# Swapping residues in a minibinder against a bacterial thioredoxin family protein

The target was a thioredoxin family protein from bacteria.

Target sequence: MGLFEKKQENKAEVKAGNVLTIKVLGSGCKNCRMLLQNTRDAVSVMNLPAEIEYITDMQEIAKYGVMSMPALVVGEQVVSMGKVLKASEIQKLLNK

Starting binder: GVIRRIYAVLERLRGIYRRVDSRRARMYRGLVADLIPEFTEYVKEDDYRMIRRVLGQLRGILRELEEIERNQ

Modelled complex:
């Protein structure tokens, strides 16, 4: 009955996380694409091991609890919404 | 046309906002509010590809709000 092949969720790997997950939430508009590029630039300048996703599905966006686009998510936390952060501002956010 | 369909969806959304009040509904309302000025700019630019994209996004939101309404 029980398949004991257990899903050891990769908790240890996630907690040790060497790769930061960053999501840009946007409608596909110019401002949203600008935030995406600024995020890529910041990560590149910092030489940061990060995964950047661009999410344009409105149902997916809504589950982050945002009411304004574009938005920036670092890890699981919304760190900005409703504005286009410059690469330098994003660098400051990512240095915490 | 696609513009008329957008206005029809927006009208249906306004109706649902009166009947549904939840955190998810308020979030969708905010996202729609952001899409409206984008749509206006795309119309000025005759950018029908982006106008159709906005229609798809609004229809997705409408389906979600209709589901929320059915479940309350």
């Amino acid at each position: 009955m029980g398949l004991f092949e257990k899903k050891q969720e990769n908790k240890a790997e996630v907690k040790a996380g060497n790769v930061l997950t960053i999501k840009v939430l946007g409608s596909g508009c110019k401002n949203c694409r600008m935030l995406l590029q600024n995020t890529r630039d910041a990560v590149s300048v910092m030489n940061l091991p990060a995964e950047i996703e661009y999410i344009t599905d409105m149902q997916e966006i809504a589950k982050y609890g945002v009411m304004s686009m574009p938005a920036l998510v670092v890890g699981e936390q919304v760190v900005s919404m409703g504005k286009v952060l410059k690469a330098s501002e994003i660098q400051k956010l990512l240095n915490k | 046309g696609v513009i008329r369909r957008i206005y029809a969806v927006l009208e249906r959304l306004r109706g649902i906002y009166r009947r549904v009040d939840s955190r998810r509904a308020r979030m969708y309302r905010g996202l729609v509010a952001d899409l409206i000025p984008e749509f206006t700019e795309y119309v000025k630019e005759d950018d029908y590809r982006m106008i159709r994209r906005v229609l798809g996004q609004l229809r997705g939101i409408l389906r979600e709000l209709e589901e929320i309404e059915r479940n309350q």

Every structure and binding outcome here was computed, and nothing was measured.

## Q57A

Q57, on binder helix 3, hydrogen-bonded to the backbone of target S27 and rested against target M58. By the model's reckoning, the Q57A mutant was a far weaker binder than the template (the best design so far, here the starting one).

It could not be placed reliably on the target. Alanine has neither glutamine's reach nor its amide, which likely cost both interactions.

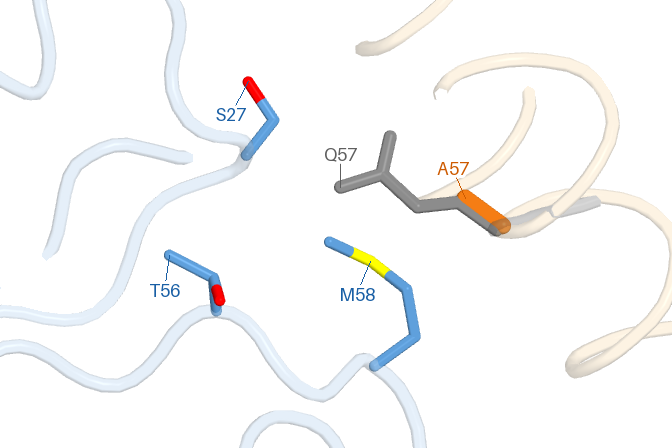
Q57A laid onto the template's pose, with the old side chain gray, the new one orange, and target S27, T56 and M58 blue. Only one of the repeated predictions is pictured each time, with dashes for its possible hydrogen bonds; some don't hold up in repeat predictions, and the text doesn't count them.

## Y42E

Y42, on binder helix 2, only grazed target C29. Basically, Y42E pushed predicted binding nowhere, and the template stayed.

E42 made no lasting contact. Contacts shuffled around binder L31, Q57 and E64, but position 42 itself seemed too peripheral to matter much.

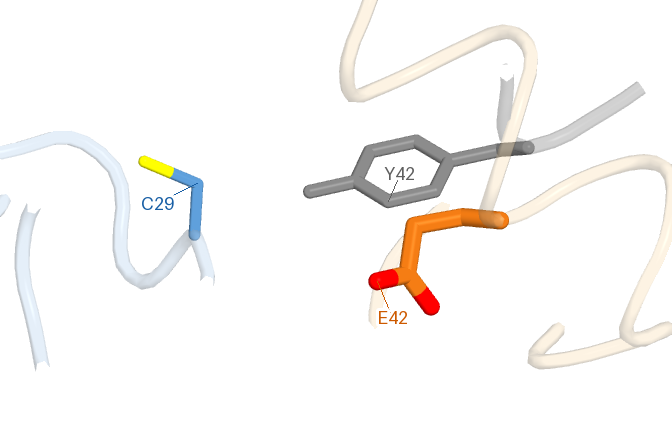
Y42E beside target C29.

## Q57Y

This swap put tyrosine in place of the glutamine that touched target S27 and M58. The expected effect of Q57Y on affinity was strongly detrimental.

No dependable pose emerged. The long phenol side chain may have been too bulky to sit here while keeping the hydrogen bond to the target backbone.

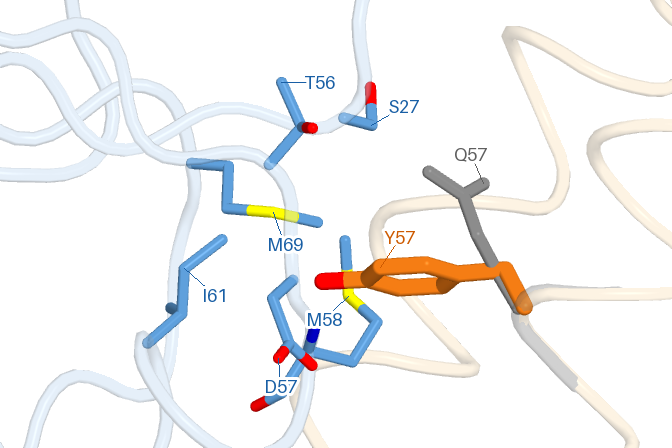
Q57Y laid onto the template's pose, with target S27, T56, D57, M58, I61 and M69.

## G30N

G30, on binder helix 2, lay just within reach of target M67. G30N probably left the binder holding the target less tightly, according to the prediction.

Its placement was uncertain. Asparagine may have crowded target M67 or put a polar amide where it had no good partner.

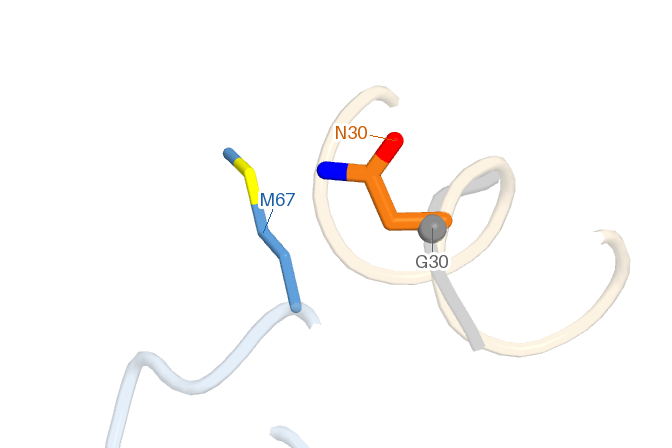
G30N laid onto the template's pose, next to target M67.

## L31V

L31, on binder helix 2, nestled among target M58, I61, A62, M67 and M69. Checked in silico, L31V looked like a major downgrade.

The mutant found no convincing way to dock. Valine is also hydrophobic, but it is shorter and less comfortable in a helix, so it likely failed to fill this greasy patch.

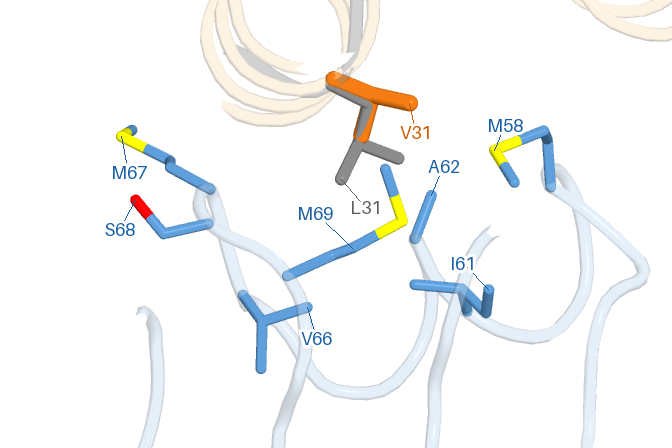
L31V laid onto the template's pose, among target residues including M58, I61, A62, M67 and M69.

## R53N

R53, on binder helix 3, hydrogen-bonded to target T56 and the backbone of target S27. Per the prediction, R53N appeared to compromise binding.

The binder took a different pose, in which N53 had no consistent partner. Asparagine was perhaps too short and polar to cover the surface that arginine had reached.

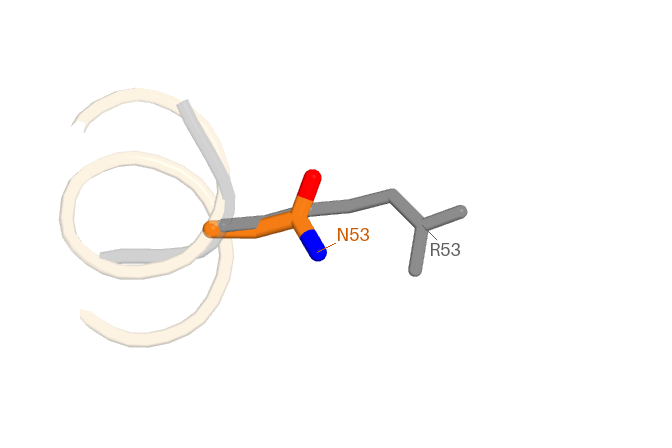
R53N with the old binder laid onto the new pose and no target residue close enough to draw.

## I61M/E64S

On binder helix 3, I61 leaned on target M58 and E64 on target Q59. By the model's reckoning, the I61M/E64S mutant was a much weaker binder than the template.

There was no trustworthy pose to inspect. A flexible methionine might pack less neatly than isoleucine, and serine might loosen the helix, but neither swap was tested alone.

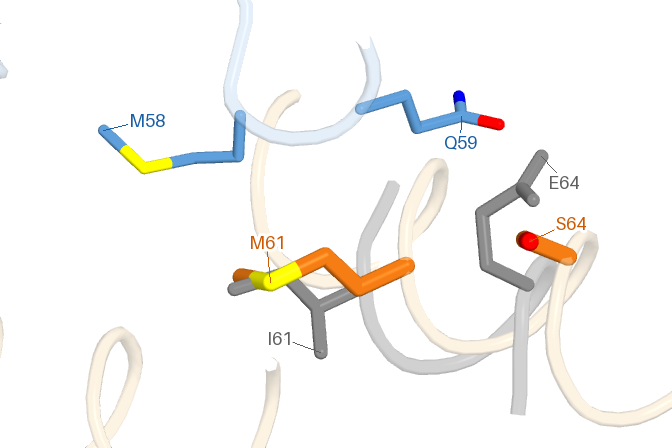
I61M/E64S with target M58 and Q59.

## G30S

Serine replaced the binder glycine that skimmed target M67. Basically, G30S left modelled binding about where it was, and the starting design remained the template.

S30 touched target M67 and hydrogen-bonded to its backbone. Among other shifts, binder L31 gained target S68 but lost target M58 and I61, so gains and losses may have cancelled. The position apparently accommodated serine more easily than the larger asparagine.

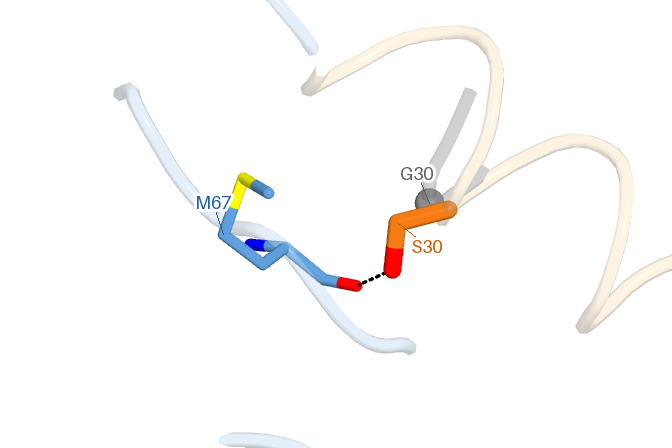
G30S beside target M67.

## D34N/Q57H

D34, on binder helix 2, hydrogen-bonded to the backbone of target M69, while binder Q57 engaged target S27 and M58. The predicted effect of D34N/Q57H on affinity was beneficial, and this mutant became the template.

Both backbone hydrogen bonds survived. N34 added packing against target S68 and M69, and H57 now lay against target S27 as well as M58. A neutral amide may be easier to bury than a carboxylate, and a compact ring offers a flat packing surface, but this mutant alone could not apportion the credit.

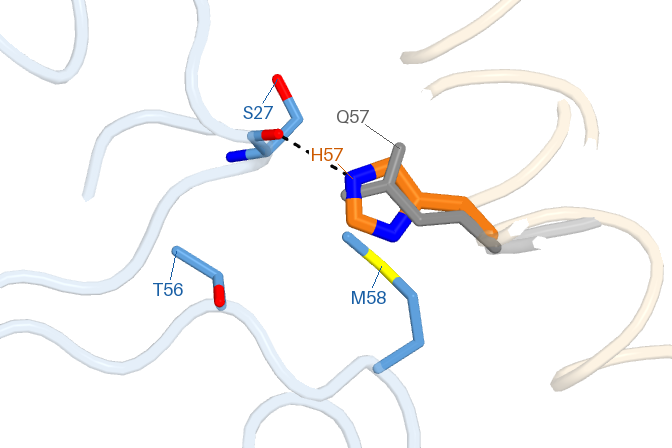
The Q57H swap with target S27, T56 and M58.

## H57Q

This swap restored glutamine while keeping binder N34, removing the histidine that bonded to target S27 and lay against target S27 and M58. H57Q probably left the binder gripping less tightly, going by the model.

Q57 kept the hydrogen bond and the contact with target M58, but lost the packing on target S27. That isolated a contribution from histidine, likely through the fit of its ring, and H57 stayed.

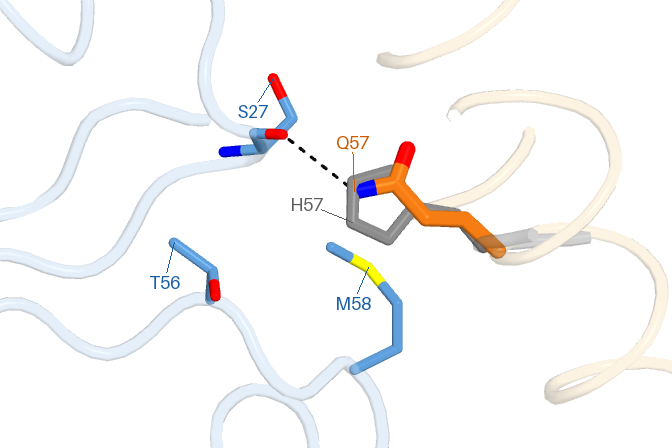
H57Q with target S27, T56 and M58.

## R26I/H57N

R26, on binder helix 2, brushed target M67, and binder H57 spanned target S27 and M58. Checked in silico, R26I/H57N looked like a severe downgrade.

I26 still only brushed target M67. N57 let go of target S27, bonding instead to the backbone of target M58 while still resting against that residue. The shorter side chain at 57 was the likelier culprit, although R26I could not be cleared.

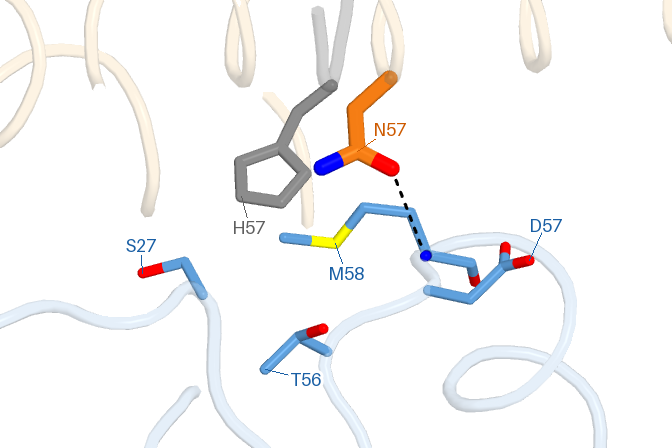
The H57N swap with target S27, T56, D57 and M58.

## E64A

Binder E64 lay against target Q59. Per the prediction, E64A appeared to boost binding, and it joined D34N/Q57H in the template.

A64 still touched target Q59. Binder N34 gained a hydrogen bond to the backbone of target M67, while binder Y28 lost target Q59. Alanine may have helped by favoring the helix and removing a charge that had no salt bridge to the target. Serine, tried only alongside I61M, also removes the charge but is a poorer helix former.

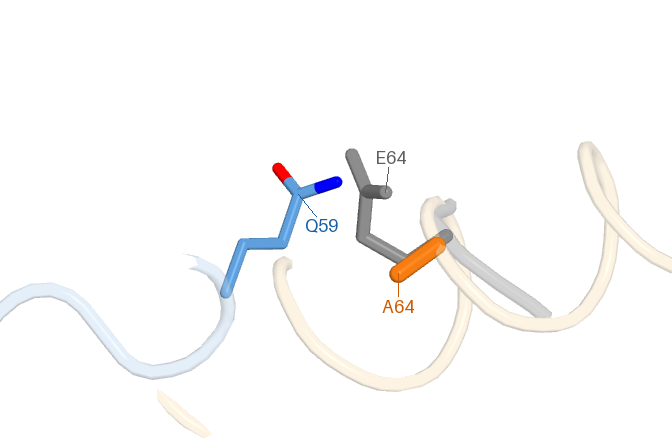
E64A beside target Q59.

## L35Y

L35, on binder helix 2, sat against target M69. By the model's reckoning, the L35Y mutant was a far weaker binder than the template.

The pose changed, leaving Y35 without a stable target contact. Tyrosine was presumably too large for the space that leucine had occupied.

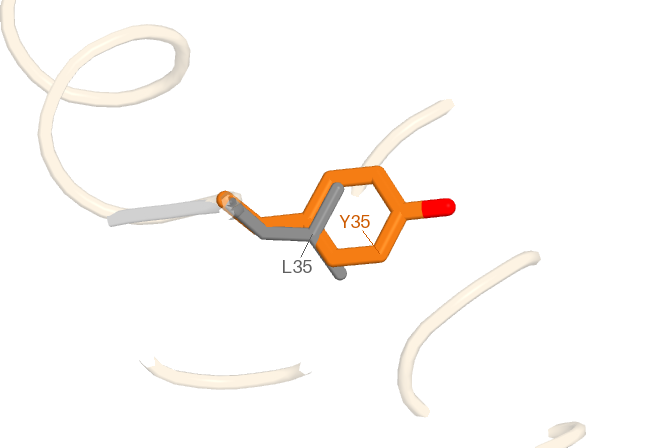
L35Y with the old binder laid onto the new pose and no target residue near enough to show.

## M27I

In the current template, M27 on binder helix 2 touched target G65. Basically, M27I pushed predicted binding upward, and the swap was carried forward.

I27 reached target A62 as well as G65. Binder Y28 regained target Q59, though binder L31 lost target M58. A stiffer, branched side chain may have fitted better over the small target alanine and glycine.

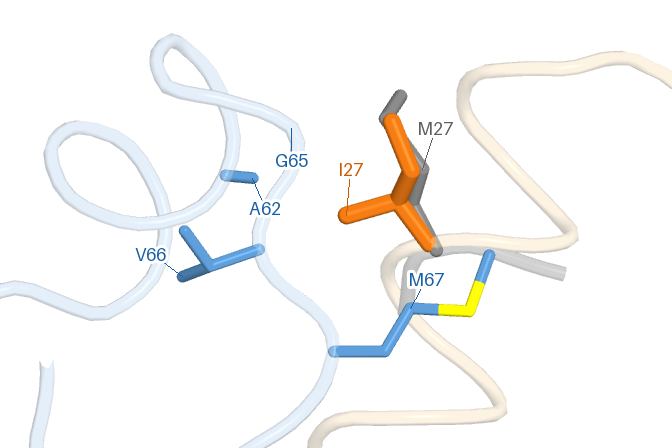
M27I with target A62, G65, V66 and M67.

## R14E/R18Q

R14 and R18, on binder helix 1, had no regular contact with the target. Essentially no effect on affinity was predicted for R14E/R18Q, so the template was kept.

E14 and Q18 did not engage the target either. Lying away from the interface likely explained why the drop in positive charge mattered so little.

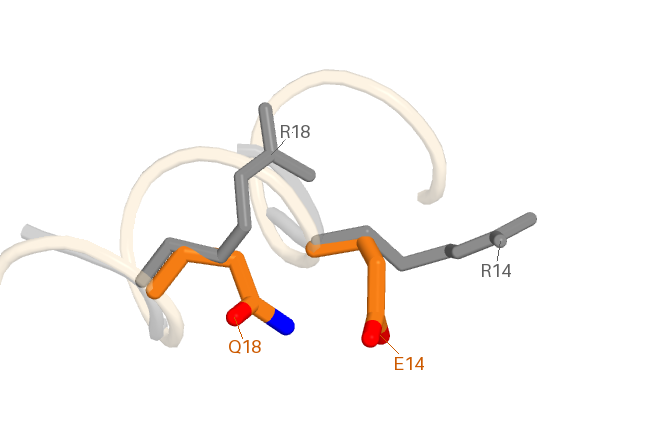
R14E/R18Q, with no target residue close enough to draw.

## R14E/R53L

Binder R14 was off the interface, and binder R53 by now only grazed target S27, G28 and T56. R14E/R53L probably left the binder holding on about as tightly in the model, and it was not adopted.

E14 stayed out of contact, while L53 settled against target G28. Arginine's earlier hydrogen bonds had already faded, so there may have been little to lose. Leucine might also cover this surface better than asparagine, but the two were tried on different templates.

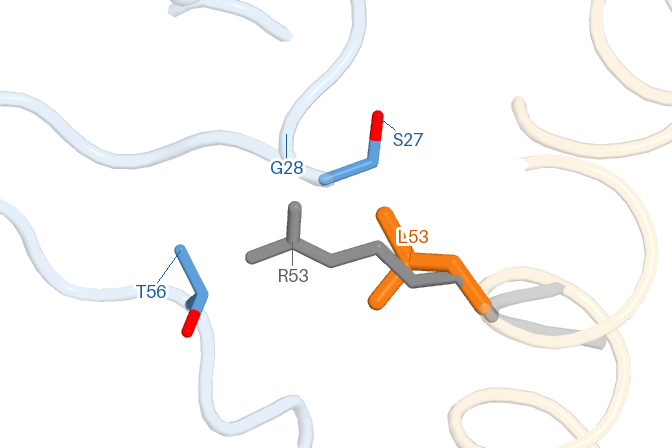
The R53L swap with target S27, G28 and T56.

## M27I/D34N/Q57H/E64A

The best design overall carried M27I/D34N/Q57H/E64A. It was predicted to bind far better than the starting binder, and its interface was modelled with confidence.

Final binder: GVIRRIYAVLERLRGIYRRVDSRRARIYRGLVANLIPEFTEYVKEDDYRMIRRVLGHLRGILRALEEIERNQ

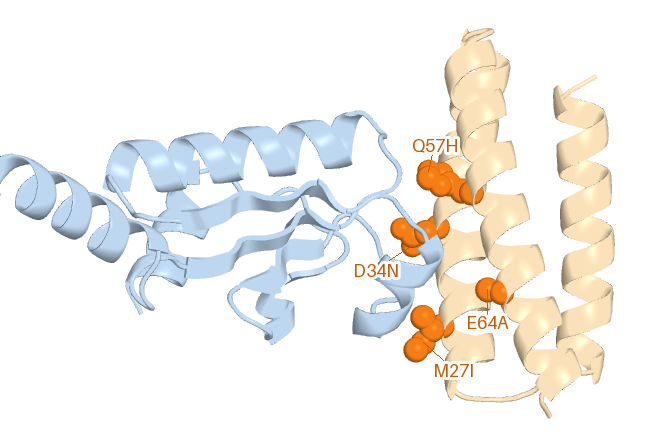
The final complex, with the target pale blue, the binder pale orange, and side chains that differ from the start as orange spheres.

## What this target wants from a binder

The predictions favored closely fitted aliphatic side chains on binder helix 2, covering the target's methionine-rich patch. Binder L31 sat among target I61, A62, M67 and M69, binder L35 met target M69, and binder I27 covered target A62 and G65. Valine at 31 and tyrosine at 35 were both strongly disfavored.

Around that patch, they favored side chains that both packed and hydrogen-bonded to the target backbone: binder H57 at target S27, and binder N34 at target M69, though N34's own benefit was not established. Histidine beat glutamine at 57, while mutants with alanine, tyrosine or asparagine there fared badly. Binder Y28, E38 and I61 also made contacts but were never varied alone.

At the edges, the predictions preferred alanine to glutamate at binder position 64, accepted glycine or serine at 30 and arginine or leucine at 53, and disfavored asparagine at both 30 and 53. The swaps at binder positions 14, 18 and 42 offered no predicted gain.